Q: The target is a secreted protein from Pseudomonadota.

Target sequence: MTMMVKDPGTRIDFEIDWAAAYPDGQAIVASAWAVVPDEEGGLSIAGSAHDLTQATVTLATGVAGHVYRVTNRVTMSDGQIDERSVAVRVEER

Starting nanobody, numbered sequentially along the chain: EVQLVESGGGLVQAGESLRLSCAASGSISRFDFLGWYRQPPGKQREGVAAILPFGIKAYAESVKGRFAISKANAKNTVYLQMNSLRPEDTAVYYCKVALDGEEYWGQGTQVTVSS

Folding the sequences together gives this model.
Amino acid sequence: MTMMVKDPGTRIDFEIDWAAAYPDGQAIVASAWAVVPDEEGGLSIAGSAHDLTQATVTLATGVAGHVYRVTNRVTMSDGQIDERSVAVRVEER
Amino acid sequence: EVQLVESGGGLVQAGESLRLSCAASGSISRFDFLGWYRQPPGKQREGVAAILPFGIKAYAESVKGRFAISKANAKNTVYLQMNSLRPEDTAVYYCKVALDGEEYWGQGTQVTVSS
């Protein structure tokens, strides 16, 4: 899995375009984000949003040298539940 | 081995747009990272935007909403559309591609935004 690298003091926005995986036009009706591990000072969700086709998250903080799995879980208009994950490594620059 | 050549940089006024191109000597579809970095004068190189697998894009918060990364696999080219440019966007912009941590960098293209 490709790993994204982040400084503790910066913010990174991720966009996931779910429309490409759903060519029949299913829409996002629910979107949730999770970060694992959940630890003090760890990578945190500073904000999130979605529209019919995209889900976005703003990530902040994180302990230097730690790797986090960031997962978007969506419920689609046809009732399907789907997930995608990104690995984020926090490093001092 | 792949070679990357950036183009499209230049001098522009604040509020204007530029489109950077990164032409690869081989297929870009095999890479698991396609991205742009920049180095402002006197500062360390910083990430700007990336295309990741599975329809994922990442942006530095400072450029979100103004910059858009894209690619054309048929042309082996990665693009950075830069709108609403500000003087603080002045930097040398570098293209990077990677597969399993093996990185390839371009030579850089200068972008200068005057007020």

A: All structures and binding effects described here come from computational prediction, not from laboratory measurement.

Q: In the first trial, how would you describe the impact of F54L on binding?

A: Negative, by the prediction. In the starting design, Phe54 in the binder's CDR2 rests against the target's Arg84 and hydrogen-bonds to it through the backbone. With leucine, the complex has no reliable placement. A flat ring may suit arginine's broad guanidinium group better, though that is only an inference. The starting design remains the running best.

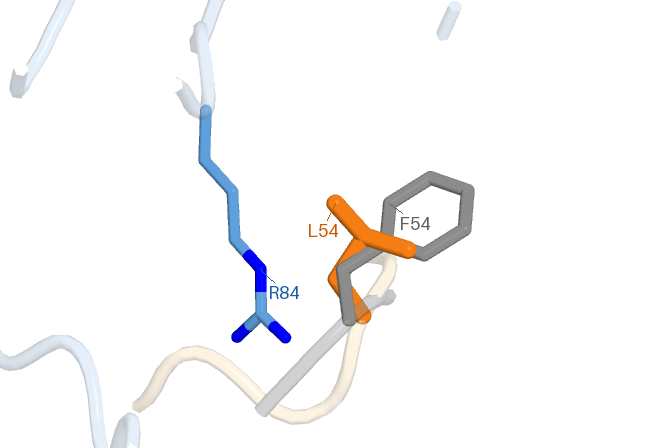
F54L overlaid on the earlier design's pose near target Arg84, with the old side chain gray, the new one orange and target residues blue. Here and below, any dashes link polar atoms that lie close in one sampled model; some don't hold up in repeat predictions, and the text doesn't count them.

Q: What is the expected outcome of Y59D relative to the running best?

A: Likely impaired. The binder's Tyr59, also in CDR2, pairs its backbone with target Asp13 and lays its side chain against target Glu15. Aspartate would bring a negative charge to these acidic residues, and repulsion could explain why no convincing complex emerges.

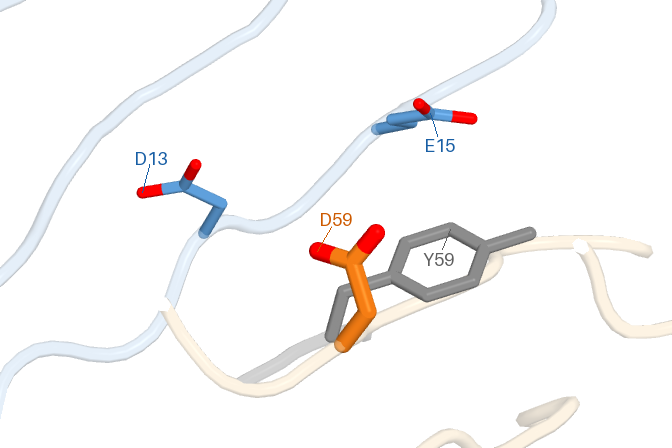
Y59D overlaid on the earlier pose, with target Asp13 and Glu15.

Q: Is D32N harmful or helpful to the complex?

A: Harmful, as modelled. Asp32 in the binder's CDR1 has a backbone hydrogen bond with target Thr2. Asparagine keeps nearly the same shape without the charge, yet the binder's position becomes uncertain. The contact offers no clear reason for this.

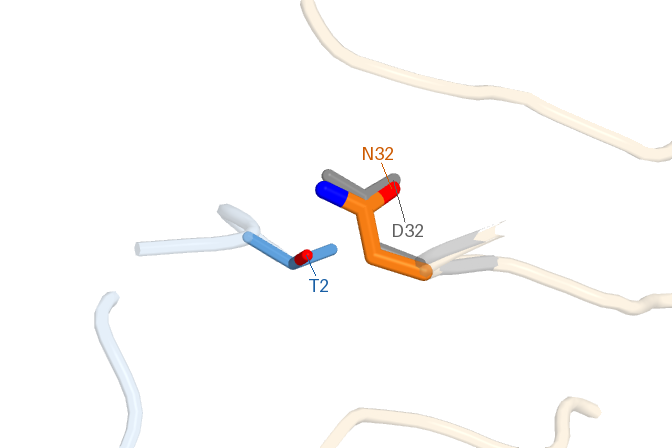
D32N overlaid on the earlier pose, with target Thr2.

Q: How does I56V affect binding?

A: Negatively, the prediction suggests. The binder's Ile56, in CDR2, nestles against Ile16 and Val86, hydrophobic residues on the target's strands. Valine is one carbon shorter and may leave this patch underfilled. The variant finds no dependable way to sit on the target.

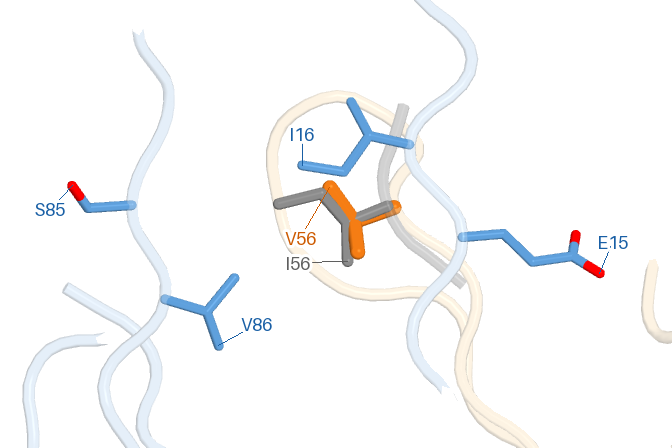
I56V overlaid on the earlier pose, with target Glu15, Ile16, Ser85 and Val86.

Q: Where does F54G stand against the running best?

A: Binding is expected to be impaired, and the arrangement of the complex is unclear. Glycine removes the whole side chain that lay against target Arg84. It also makes the loop more flexible, which could unsettle the backbone hydrogen bond to that residue.

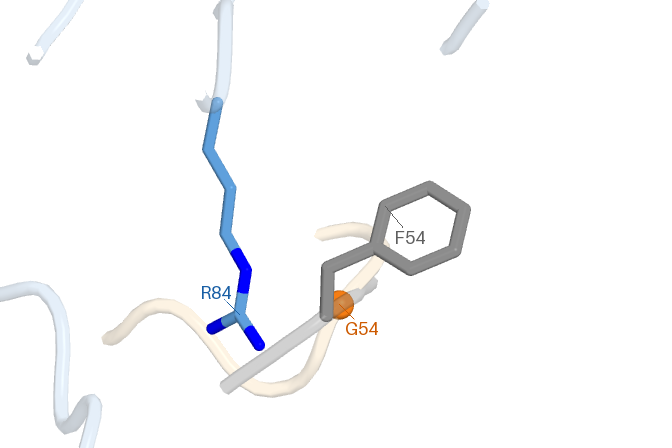
F54G overlaid on the earlier pose, with target Arg84.

Q: Does P53G help or harm?

A: It is predicted to harm. The binder's Pro53 touches target Thr2, and its ring restricts the backbone of CDR2. Glycine gives up both the contact surface and the rigidity, and either loss might account for the absence of a well-defined complex.

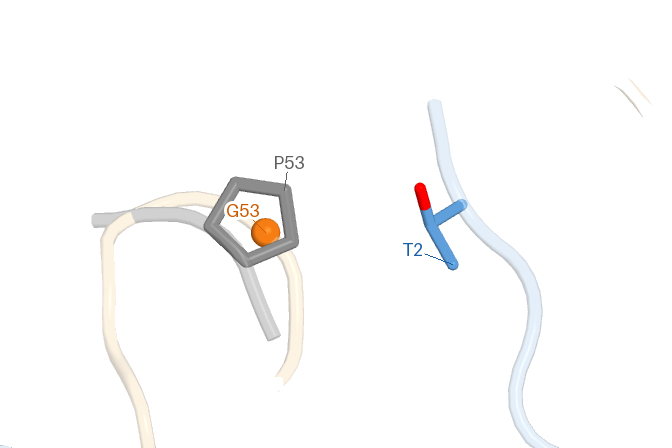
P53G overlaid on the earlier pose, with target Thr2.

Q: What impact does Y59V have?

A: A negative one, according to the prediction, with no trustworthy placement. Valine could in principle keep the backbone bond to target Asp13. However, it is short and nonpolar, so it probably offers target Glu15 less than the tyrosine does. None of the mutations so far is kept.

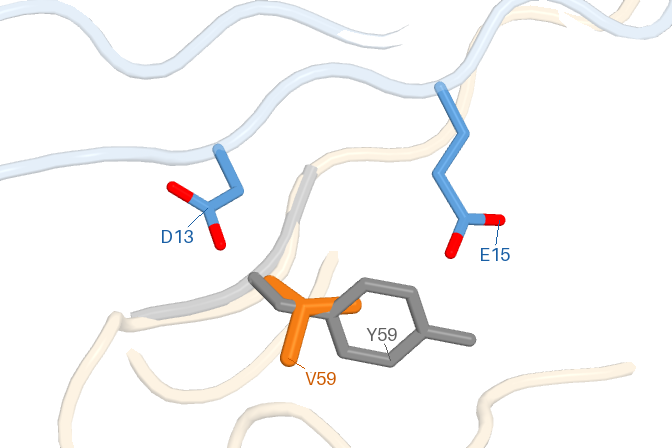
Y59V overlaid on the earlier pose, with target Asp13 and Glu15.

Q: What is the expected outcome of Y59R?

A: Greatly improved binding in the prediction. Arginine preserves the backbone pairing with target Asp13 and forms a salt bridge with target Glu15, where tyrosine only made side-chain contact. A long, positive side chain appears to suit this acidic stretch of strand. The hydrogen bond between binder Asp32 and target Thr2 disappears, but the variant still becomes the running best.

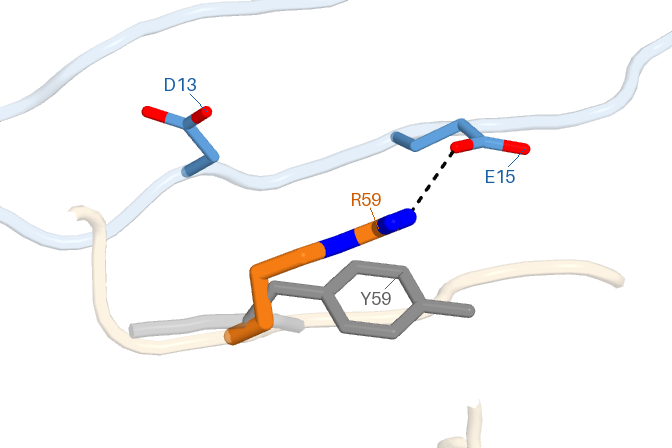
Y59R, with target Asp13 and Glu15.

Q: Is R59L harmful or helpful?

A: Very harmful, as computed. Leucine cannot form the salt bridge that binder Arg59 makes with target Glu15, and the complex loses its defined arrangement. This suggests that the position benefits from charge more than from hydrophobic bulk. Arg59 stays.

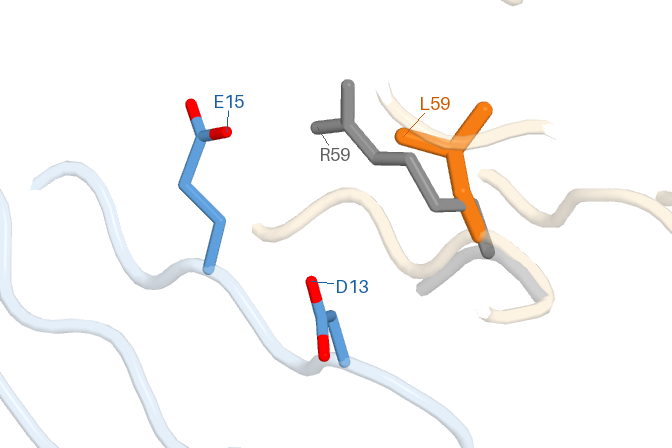
R59L overlaid on the earlier pose, with target Asp13 and Glu15.

Q: How would you describe the impact of A50W?

A: Positive, by the prediction. In the running best, Ala50 in the binder's CDR2 touches only target Met4. Tryptophan keeps that contact and reaches target Ile12 as well, so its large ring seems to cover hydrophobic surface that alanine leaves open. Elsewhere, binder Arg59 gains a salt bridge with target Asp13, while binder Phe33 loses contact with target Met4. The running best now carries A50W and Y59R.

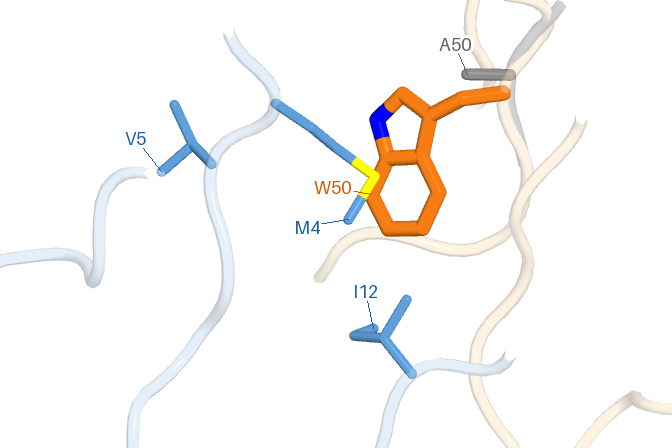
A50W, with target Met4, Val5 and Ile12.

Q: How is P53L expected to compare with that design?

A: Likely impaired. Proline leans on target Thr2, whereas leucine makes no lasting contact with the target despite its greater size. Binder Leu52 picks up a contact with target Met4, but the binder's framework Gln44 loses a hydrogen bond to target Arg93. Taken with the glycine result, this suggests that proline's compact, rigid ring suits the loop, and it is retained.

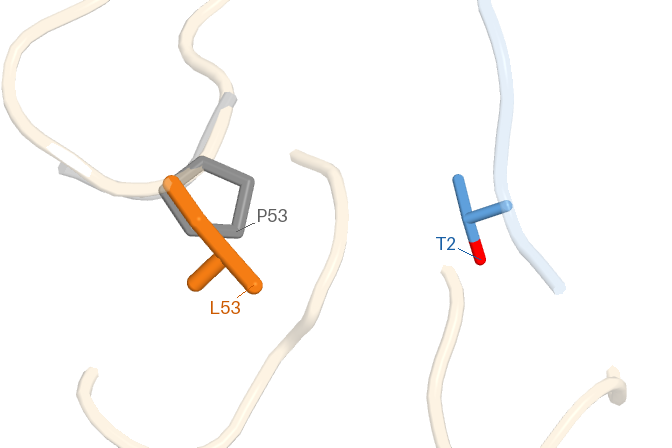
P53L, with target Thr2.

Q: Is L52P helpful or harmful?

A: Strongly harmful, as modelled. The binder's Leu52 lies against target Thr2 and Val86. Proline has less reach and would put a second backbone-restricting ring directly before binder Pro53, possibly distorting CDR2. No credible binding arrangement results, so leucine stays.

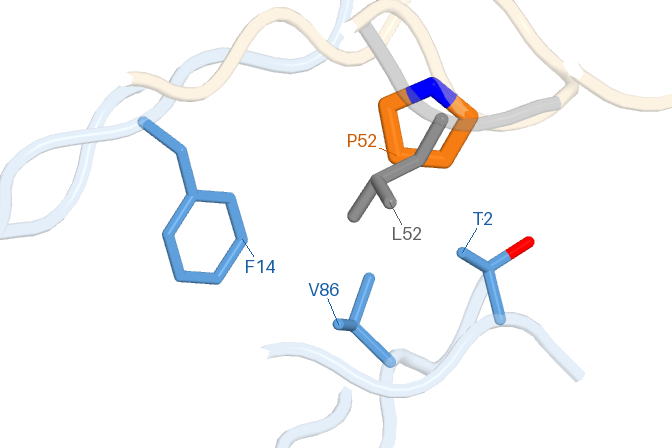
L52P overlaid near target Thr2, Phe14 and Val86.

Q: What is the impact of I56H?

A: Strongly negative in the prediction, which cannot place the binder with any certainty. In the running best, Ile56 sits among the target's Phe14, Ile16 and Val86. Histidine brings a flat, polar ring into these oily surroundings. Since valine also fares worse, the site seems to need both nonpolar character and enough size. Isoleucine is kept.

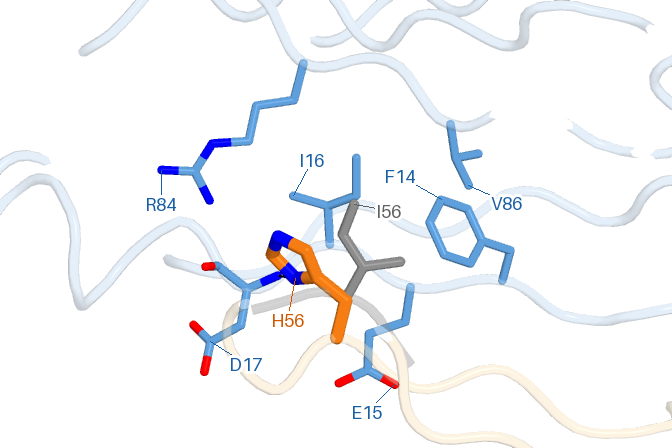
I56H, with target Phe14, Glu15, Ile16, Asp17, Arg84 and Val86.

Q: What outcome is expected for A58V relative to the running best?

A: Likely much impaired. The binder's Ala58, in CDR2, tucks against target Met4 and Phe14. Valine keeps these contacts and adds target Ile12, while the hydrogen bond from binder Gln44 to target Arg93 is lost. An extra contact is not necessarily a better fit: the branched side chain may crowd a tight space, especially as binder Trp50 already occupies part of the same patch. Alanine stays.

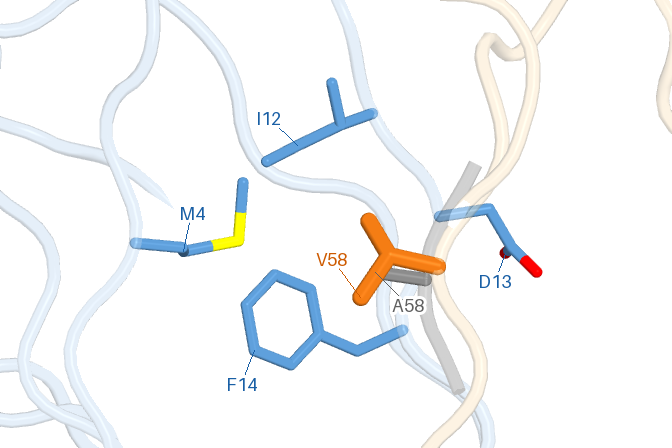
A58V, with target Met4, Ile12, Asp13 and Phe14.

Q: Does K57Y harm or help?

A: Neither; it is predicted to be roughly neutral. The binder's Lys57, in CDR2, engages target Glu15 through a backbone-to-backbone hydrogen bond, which tyrosine makes too. That probably explains why such a different side chain is tolerated. The salt bridge between the binder's framework Glu61 and target Arg11 is lost with little overall effect, and the running best keeps its lysine.

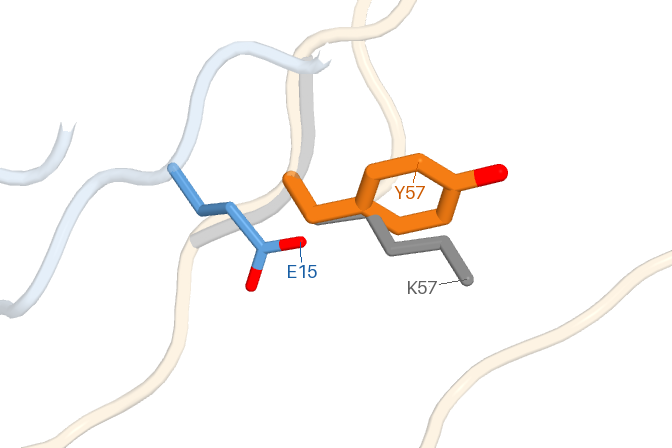
K57Y, with target Glu15.

Q: How would you describe the impact of R59Y?

A: Strongly negative, as computed. By now, binder Arg59 lies against target Asp13 and Glu15 and forms salt bridges with both, in addition to its backbone bond with Asp13. Restoring the original tyrosine removes the positive charge and leaves no reliable complex. Trp50 apparently cannot make up for the loss, so arginine remains.

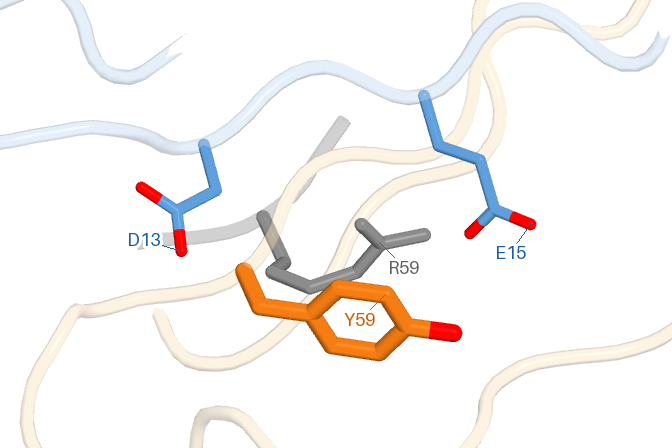
R59Y overlaid on the earlier pose, with target Asp13 and Glu15.

Q: What is the expected outcome of G55S?

A: Likely improved. The binder's Gly55, in CDR2, pairs its backbone with target Asp17, and serine keeps the same hydrogen bond. The contacts therefore do not explain the gain. Serine might steady the loop by allowing less backbone freedom, but that is conjecture. G55S joins A50W and Y59R in the running best.

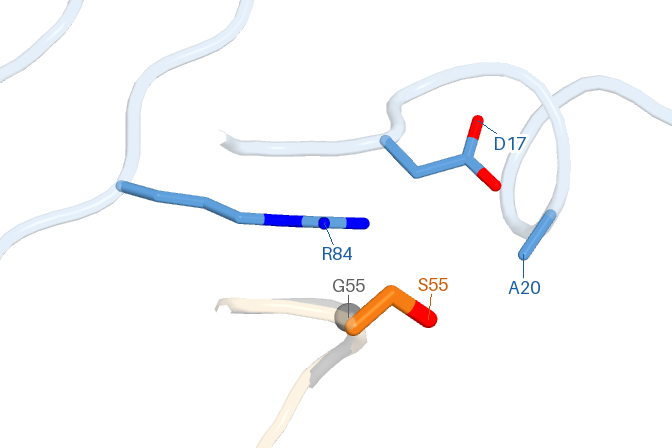
G55S, with target Asp17, Ala20 and Arg84.

Q: Is F54L harmful or helpful in this background?

A: Neither; predicted binding is about the same. Like phenylalanine, leucine rests against target Arg84 and keeps the backbone hydrogen bond to it. The same mutation is unfavorable in the starting design, so the ring may matter less once the rest of the interface is better anchored. An aromatic residue is evidently not a fixed requirement here, though with no gain, Phe54 is retained.

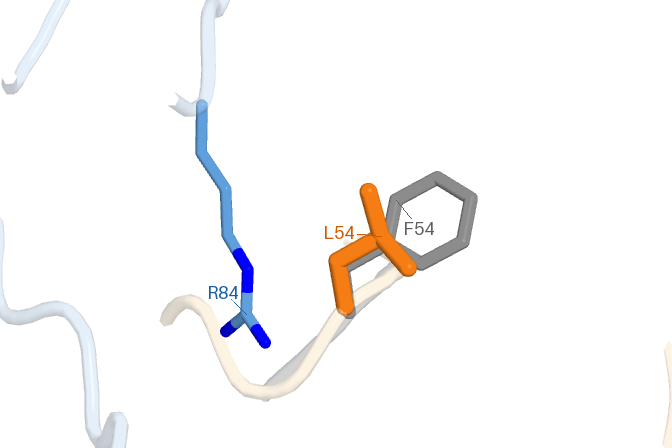
F54L, with target Arg84.

Q: Which design is best overall?

A: The one carrying A50W, G55S and Y59R. Its predicted binding is far better than that of the starting design, although confidence in the modelled interface is only moderate.

Final sequence: EVQLVESGGGLVQAGESLRLSCAASGSISRFDFLGWYRQPPGKQREGVAWILPFSIKARAESVKGRFAISKANAKNTVYLQMNSLRPEDTAVYYCKVALDGEEYWGQGTQVTVSS

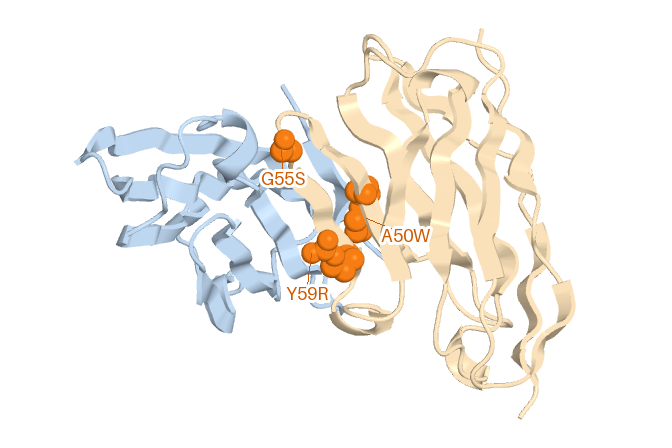
The whole final complex, with the target pale blue, the binder pale orange and the side chains that differ from the start as orange spheres.

Q: What does this target want from a binder?

A: The predictions favor a CDR2 that runs alongside the target's strand, with the backbones of binder Ser55, Lys57 and Arg59 pairing with target Asp17, Glu15 and Asp13. The binder's framework extends the interface: Glu61 bonds with target Arg11, Lys64 forms a salt bridge with target Asp13, and Gln44 touches target Arg93.

The clearest side-chain preference is for a long, positive residue at binder position 59, facing target Asp13 and Glu15. Arginine outperforms the acidic, aliphatic and aromatic alternatives tried. Next comes a carefully sized fit to the target's hydrophobic patch of Met4, Ile12, Phe14, Ile16 and Val86. Here the predictions favor a large tryptophan at binder position 50, leucine at 52, isoleucine at 56 and a small alanine at 58.

Within the loop, they prefer proline at 53 and serine over glycine at 55. Position 57 accepts lysine or tyrosine, and position 54 takes phenylalanine or, in the improved design, leucine against target Arg84.

The changes they disfavor are losing the positive charge at 59, shrinking the side chain at 56 or making it polar, adding bulk at 58, and placing proline at 52 or glycine at 53 or 54.